# Side-chain substitutions in a minibinder against a bAvd-like domain

The target was a bAvd-like domain-containing protein from Bacteria candidate phyla.

Target sequence: MIWIDFVPHIAKSSRYTIGQRIENKILDLLELSYITYCSEKEKKKDKISECILILDTLKFLISVAWEGKIIPNGKYEELALKLGEAGRMFGGWKKNLDNPQKKNRLA

Starting binder sequence: MTEKQRKTYFKDSGIGLDYLVRLLRALFSGDPKDPEYVMGKQAELRAEAEERQAKFAAEEAAAQ

Here is the predicted structure of the unmutated complex.
């Protein structure tokens, strides 16, 4: 039946670890995003770059989990779409700081 | 990783990313209250993740 784990037992501990790493990185990114929002304007650009680094790390970890068959294709596509949306928003935030004449509230 | 552990980690990862996008949209729009709500939810998710990790580690130790 469908409850049989297809994951090879040799990879079992790395699959457990990668799931925890992904979860923790997402929570860290949420926290850093809020800290960035609360930070002085002059510091936001560097902090957004840190957020983007965490996001890129998440993309890598999720692709590793997908290649290791820990994540089904449908779940992988779902997570990848959400990461892409967040990435575009971080990029827009950073760009707004470079162009203050255009005035968005994300300054 | 068992099926239950896998399902939990990736369900919660989706929930966390949903809150990330919601936070960023609120910050972009200038909504003053939604970021605090999301950070309250982040704290809850963090506590749940820590409890779950301790529970799963204990279950694996007991199993083998």
């Amino acid at each position: 039946m469908i409850w049989i784990d297809f994951v090879p037992h040799i990879a079992k501990s790395s699959r457990y670890t990668i799931g925890q790493r992904i979860e923790n990185k997402i929570l860290d990114l949420l926290e850093l995003s809020y800290i960035t929002y609360c930070s002085e304007k002059e510091k936001k650009k560097d902090k957004i770059s840190e957020c983007i680094l965490i996001l890129d790390t998440l993309k890598f970890l999720i692709s590793v989990a997908w290649e290791g068959k820990i994540i089904p294709n449908g779940k992988y596509e779902e997570l990848a779409l959400k990461l892409g949306e967040a990435g575009r928003m971080f990029g827009g935030w950073k760009k707004n700081l470079d162009n203050p004449q255009k005035k968005n509230r994300l300054a | 990783m068992t099926e239950k552990q896998r399902k939990t980690y990736f369900k919660d990862s989706g929930i966390g990313l949903d809150y990330l996008v919601r936070l960023l949209r609120a910050l972009f729009s200038g909504d003053p209250k939604d970021p605090e709500y999301v950070m309250g939810k982040q704290a809850e998710l963090r506590a749940e993740a820590e409890e779950r990790q301790a529970k799963f580690a204990a279950e694996e130790a007991a199993a083998q």

All structures, and all gains, losses and neutral effects reported here, were computed rather than measured.

## 1. L24F

Compared with the starting design, which served as the first template, L24F was predicted to bind more weakly. In the binder's first helix, L24 lay against target residues A86, M89, F90 and W93. Phenylalanine kept the larger partners but lost A86, as did the binder's L20, while target M89 exchanged binder R25 for V21. The rigid ring probably fitted this hydrophobic patch less well and disturbed its neighbours. Leucine was retained.

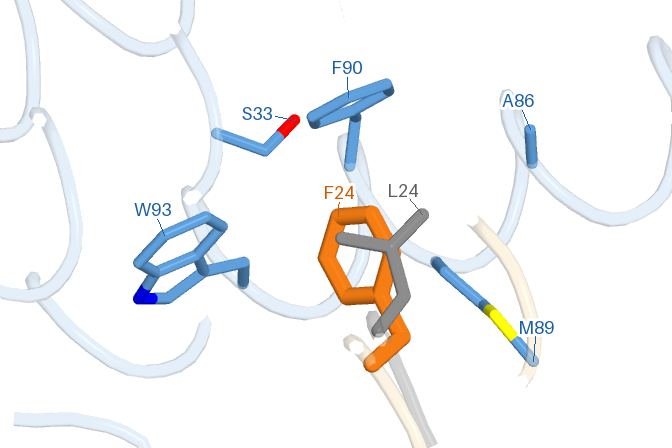
L24F, with the old side chain in gray, the new one in orange, and target residues S33, A86, M89, F90 and W93 in blue. These views use one predicted model apiece and draw its polar contacts as dashes; the text follows the consensus of the predictions, so the two can differ.

## 2. R6Q

R6Q was computed to be neutral for binding. Near the start of the first helix, arginine and glutamine both rested on target I70, suggesting that this contact did not need a positive charge. Nearby, binder F10 gained target G19 and binder Y9 lost target E23. The template was unchanged.

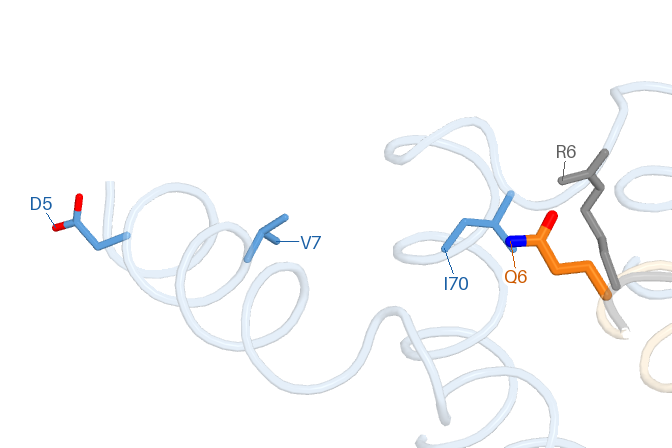
R6Q beside target residues D5, V7 and I70.

## 3. Y9N and R25A

If the binder took on Y9N and R25A, its engagement with the target was expected to be preserved. Y9 had lain across target Y16, G19, Q20 and E23, which asparagine only grazed. Further along the first helix, alanine gave up the salt bridge to target E85 and most of the contact with M89. Binder F10 gained target G19 and I22, and binder L20 gained target F90, which may have offset these losses. Neither mutation was carried forward.

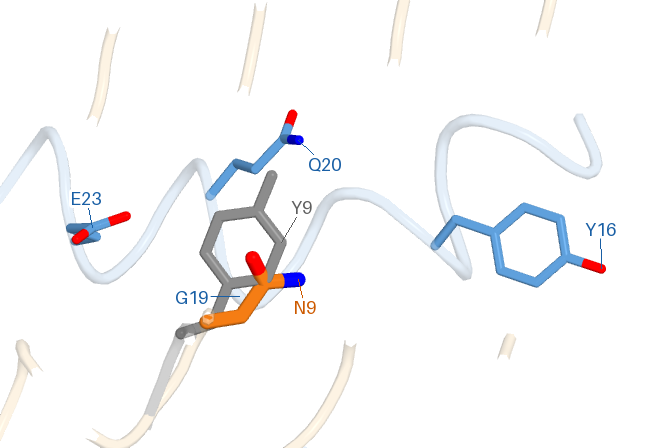
Y9N with target residues Y16, G19, Q20 and E23.

## 4. F10I

Against the template, the F10I variant won on predicted affinity. Phenylalanine at this first-helix position had touched the target loop residues I70 and I71. Isoleucine kept I71 and exchanged I70 for K75 in the adjoining target helix, and binder Q53 gained a hydrogen bond to target E23. The smaller hydrophobic side chain may have sat more comfortably between loop and helix. This variant became the template.

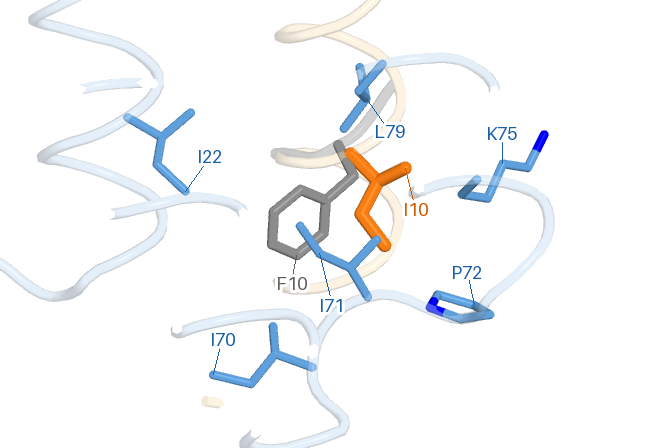
F10I among target residues I22, I70, I71, P72, K75 and L79.

## 5. D12Q

Relative to the new template, modelled binding with D12Q was far stronger. D12, in the binder's first helix, had held its negative charge close to that of target E23. Glutamine scarcely reached E23, and a backbone hydrogen bond from binder G14 to target K82 was lost. The large gain therefore most plausibly came from relief of charge repulsion, which can improve an interface without adding any packing. D12Q joined F10I in the template.

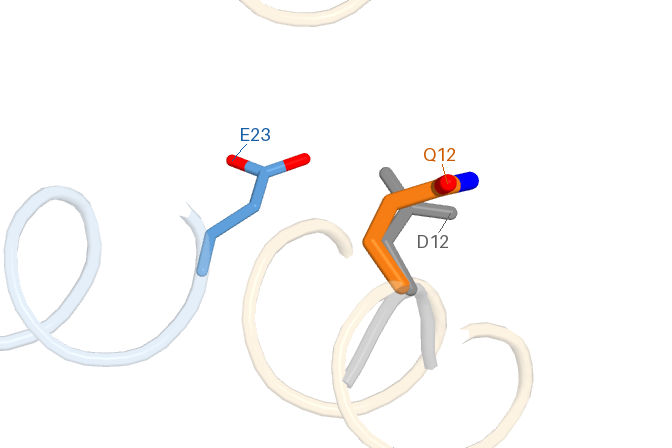
D12Q next to target residue E23.

## 6. L17V and E60L

Together, L17V and E60L were predicted to be neutral for binding. Although shorter than leucine, valine in the first helix still reached target I26, L79, K82 and L83. Binder V21 shifted from target E85 to K82, and binder D18 lost its packing against that lysine. Position 60, in the second helix, had no lasting contact with the target as either residue. Neither mutation was kept.

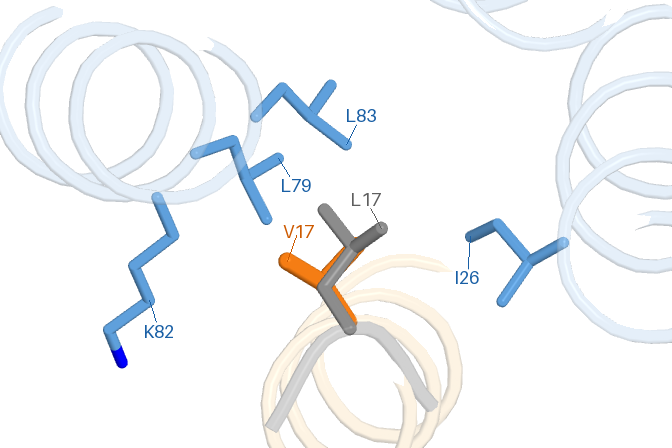
L17V with target residues I26, L79, K82 and L83.

## 7. S29W

With S29W, the binder's engagement with the target was expected to remain as it was. At the end of the first helix, S29 had formed a backbone hydrogen bond with target R105, whereas tryptophan leaned against that residue. An aromatic ring can pair well with arginine, but here it seemingly replaced one modest interaction with another. The template kept serine.

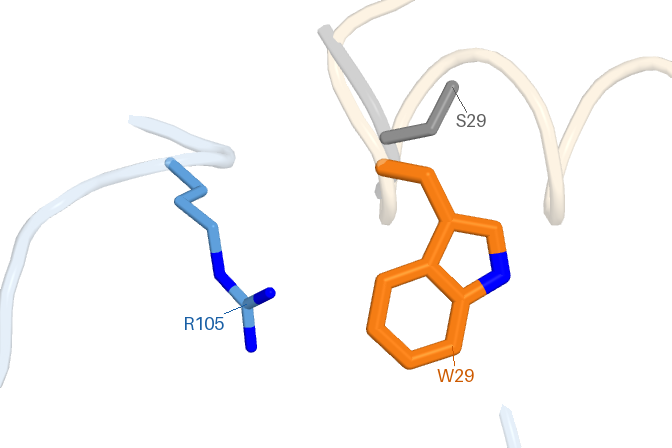
S29W beside target residue R105.

## 8. L24V

Against the template, the L24V variant lost on computed affinity. Valine stayed in touch with target M89 and F90 but no longer reached A86 or W93. Being one carbon shorter, it probably left part of the patch unfilled. Since the larger phenylalanine had also fared worse, hydrophobicity alone appeared insufficient at this position, and L24 remained.

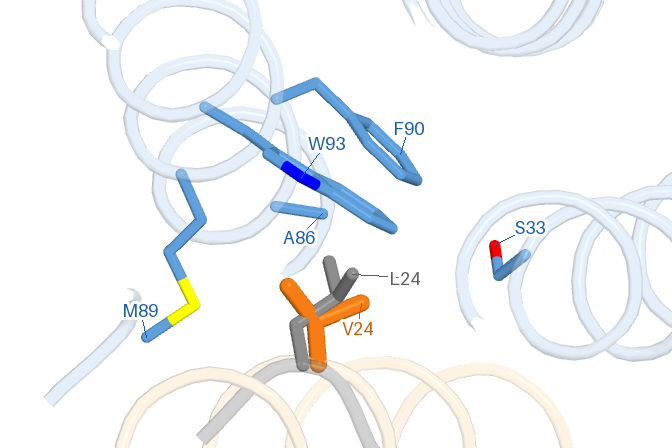
L24V with target residues S33, A86, M89, F90 and W93.

## 9. L24I

Predicted binding was weaker for L24I than for the template. Isoleucine maintained contact with target A86, M89 and F90 but lost W93. It has the same volume as leucine and branches closer to the backbone, so the comparison pointed to shape as well as size. Of the residues examined so far, only leucine spanned the patch from A86 to W93, and it was again retained.

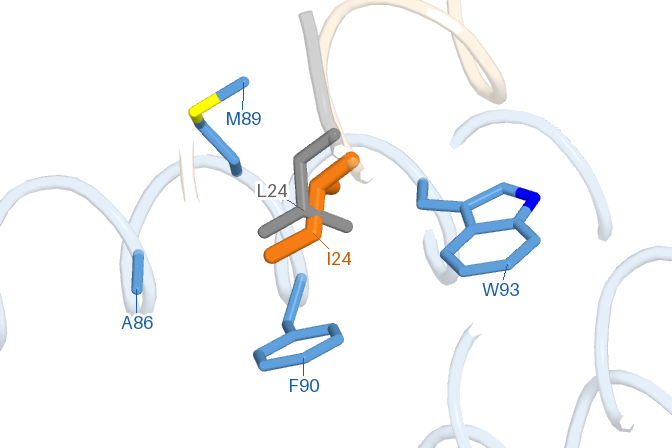
L24I with target residues A86, M89, F90 and W93.

## 10. F28V

F28V was neutral for binding in the predictions. Late in the first helix, F28 had covered target M89, W93 and L106, while valine made no persistent contact. The contacts did not explain why this loss carried no evident cost, although the contrast with binder L24 showed that residues sharing target partners need not matter equally. The template kept F28.

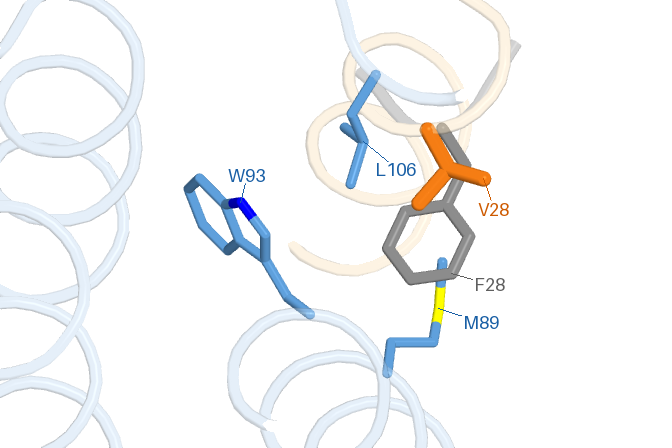
F28V near target residues M89, W93 and L106.

## 11. S13M and P35V

If the binder acquired S13M and P35V, its engagement with the target was expected to be enhanced. In the first helix, the small, polar S13 had hardly reached target I22, I26 and L79. Methionine settled against all of them and against I71. In the second helix, valine touched target Y34 as proline had. Binder Q12 also gained packing on target E23, while binder M39 lost target L30 and E31.

Filling a hydrophobic hollow with a flexible side chain was a plausible source of the gain, but replacing proline could also have adjusted the second helix, and neither mutation was tested alone. Both entered the template.

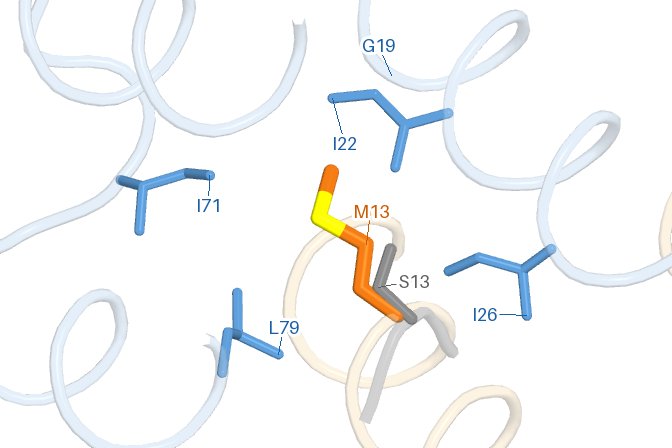
S13M among target residues G19, I22, I26, I71 and L79.

## 12. L27I and Q53S

Against this template, the variant carrying L27I and Q53S tied on predicted affinity. Isoleucine at binder position 27 preserved the contacts with target Y37 and W93. In the second helix, Q53 had rested on target Q20 and hydrogen-bonded to E23 and N24, whereas serine bonded to Q20 instead. Binder Q12 lost target E23, but binder V35, E36 and M39 gained target Y37, Y34 and L30, respectively, perhaps in compensation. The pair was not adopted.

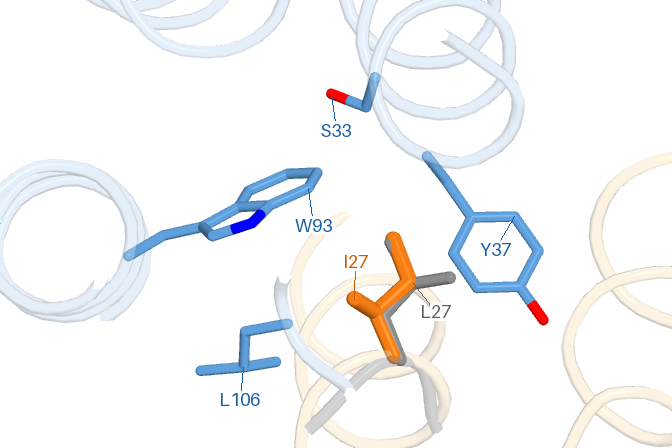
Binder mutation L27I with target residues S33, Y37, W93 and L106.

## 13. L45F

Set beside the template, L45F gave weaker modelled binding. Both side chains at this second-helix position lay against target L27, and the only contact lost was between binder Q12 and target E23. That contact had also disappeared in the preceding variant without a net penalty, so it offered little explanation. The bulkier ring may simply have been harder to accommodate. L45 was retained.

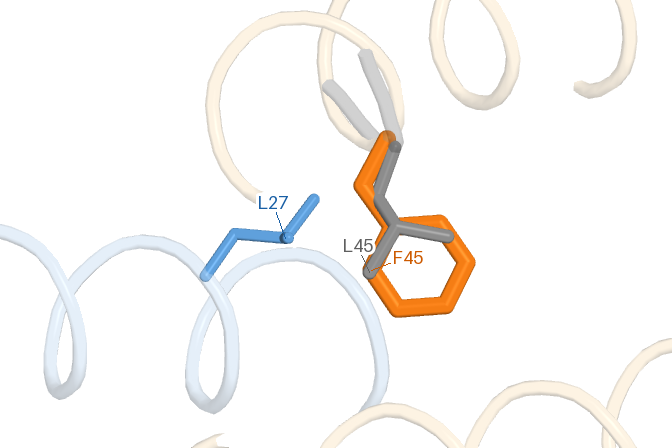
L45F beside target residue L27.

## 14. G14Y and Q42K

The combination of G14Y and Q42K was predicted to be highly unfavorable for binding. G14, in the first helix, had only skimmed target L79 and K82, while tyrosine pressed against these and E78. In the second helix, Q42 had hydrogen-bonded to the backbone of target L27 and touched L30. Lysine kept L30 and formed a salt bridge with target E31 but gave up the backbone bond. Binder Q12 again lost target E23.

The tyrosine may have crowded a close approach between helices, or the salt bridge may have been a poor substitute for a well-placed hydrogen bond. These effects could not be separated, and both mutations were discarded.

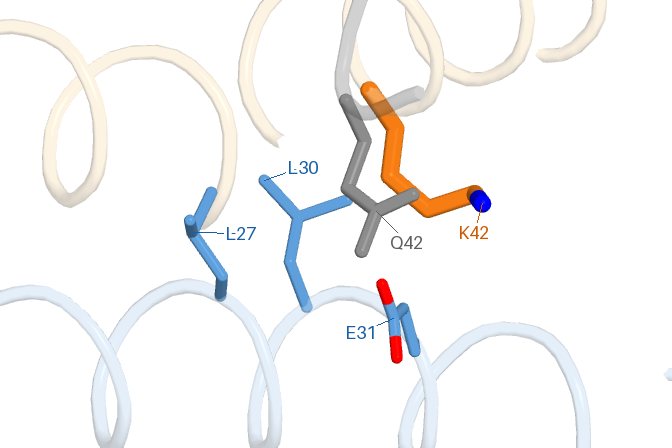
Q42K with target residues L27, L30 and E31.

## 15. F28I and L45M

With F28I and L45M in place, engagement with the target was expected to be preserved. Isoleucine at binder position 28 kept target M89 but lost L106, in line with the earlier tolerance of valine. Methionine at position 45 maintained the contact with target L27, and its flexible chain may have adapted where phenylalanine could not. The template stayed the same.

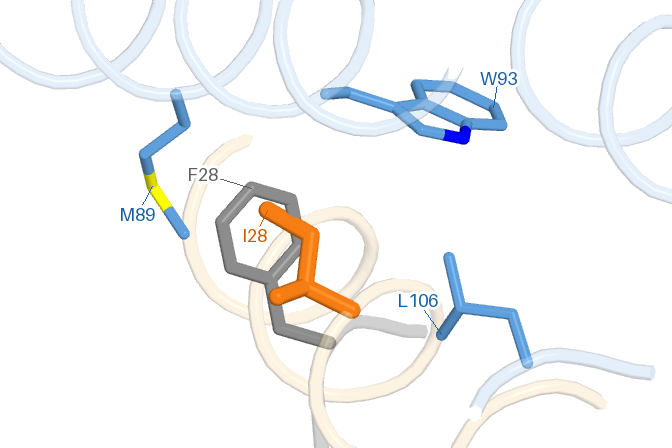
F28I near target residues M89, W93 and L106.

## 16. Y19L and L24R

Against the template, the variant with Y19L and L24R lost heavily on computed affinity. Leucine at position 19 of the first helix touched target L30, as tyrosine had. Arginine at position 24 kept target M89 and W93 but lost A86 and F90. Binder L20 picked up F90, while binder F28 parted from target M89 and L106, and binder Q12 from target E23.

Placing a charge in a hydrophobic patch is usually costly, and the earlier sensitivity of position 24 made arginine the likelier cause, although a contribution from Y19L could not be excluded. Neither was kept.

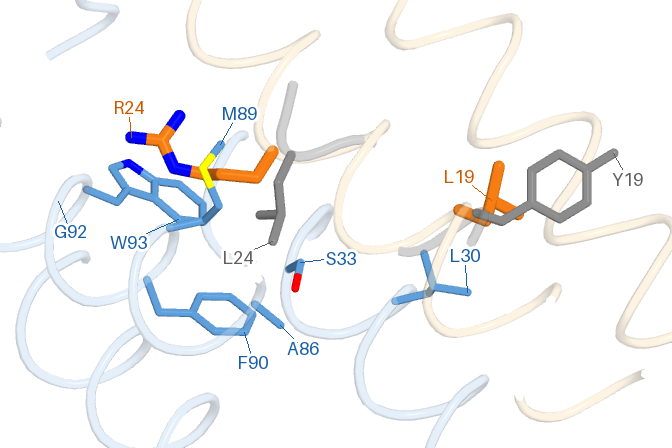
L24R and Y19L with target residues including L30, A86, M89, F90 and W93.

## 17. R25L

R25L and the template were equivalent in predicted binding. Leucine preserved the packing against target M89 but could not form the salt bridge to E85. As with the earlier variant containing R25A, the result suggested that this ion pair added little, perhaps because water competed for both charges. R25 stayed in the template.

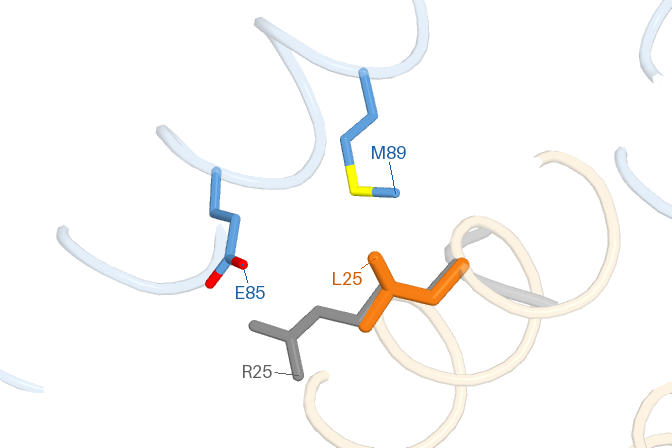
R25L beside target residues E85 and M89.

## 18. R46K

R46K was modelled as neutral for binding. From the second helix, arginine had lain on target L27 and formed salt bridges with D28 and E31. Lysine retained only the bridge to E31. A positive charge near these acidic residues may have been sufficient, although no uncharged replacement was examined. The mutation was not carried forward.

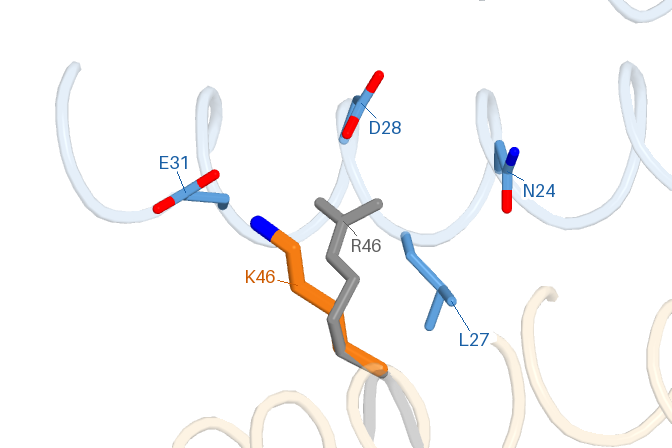
R46K with target residues N24, L27, D28 and E31.

## 19. Q12M

If the binder took on Q12M, its engagement with the target was expected to be unchanged. Methionine rested against target E23 much as glutamine did. The equivalence of a polar and a nonpolar side chain supported the inference that the earlier gain at position 12 came from removing the negative charge. Glutamine was retained.

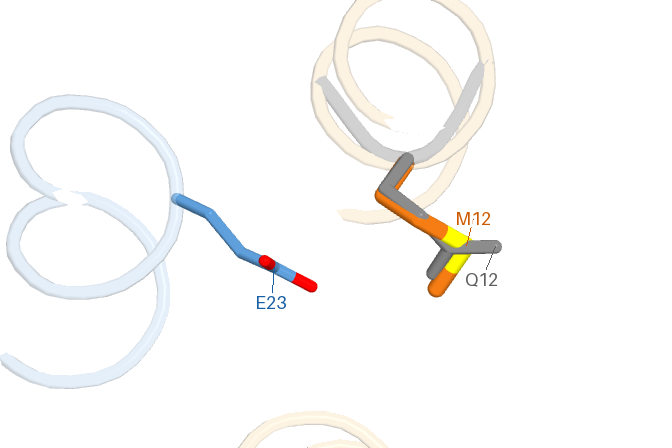
Q12M next to target residue E23.

## The final design and the preferences of the target

The best design was variant 11, which carried F10I, D12Q, S13M and P35V. It was predicted to bind far better than the starting design, and its interface was modelled with confidence.

Final binder sequence: MTEKQRKTYIKQMGIGLDYLVRLLRALFSGDPKDVEYVMGKQAELRAEAEERQAKFAAEEAAAQ

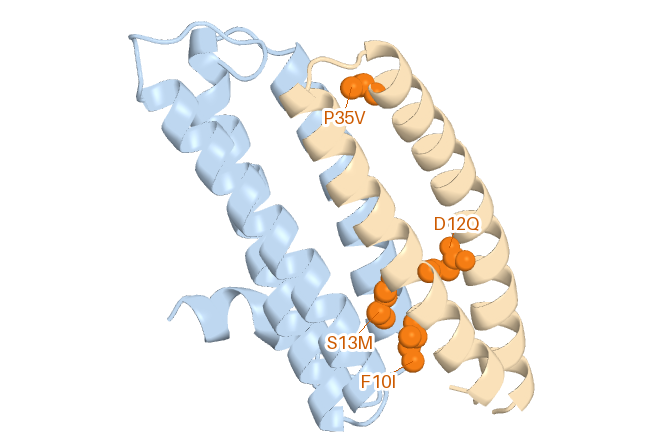
The final complex, with the target in pale blue, the binder in pale orange and the side chains that differ from the start as orange spheres.

The predictions favored a binder whose first helix presented a closely fitted hydrophobic face. Position 24 preferred leucine, spanning target A86, M89, F90 and W93, over smaller, aromatic or differently branched residues. Isoleucine was favored over phenylalanine at position 10. Methionine at position 13, facing target I22, I26, I71 and L79, was favored in combination with valine at 35. The largest single gain came from an uncharged residue at position 12, opposite target E23. On the second helix, the favored designs had leucine or methionine at 45, glutamine at 42 to bond with the backbone of target L27, and arginine or lysine at 46 near target E31.

Binder positions 6, 25, 28 and 29 tolerated the substitutions tried, as did 9, 17, 27, 53 and 60 within paired mutations. The predictions argued against an acidic residue at 12, phenylalanine at 45 and every tested replacement of L24, and most strongly against the pairs G14Y with Q42K and Y19L with L24R.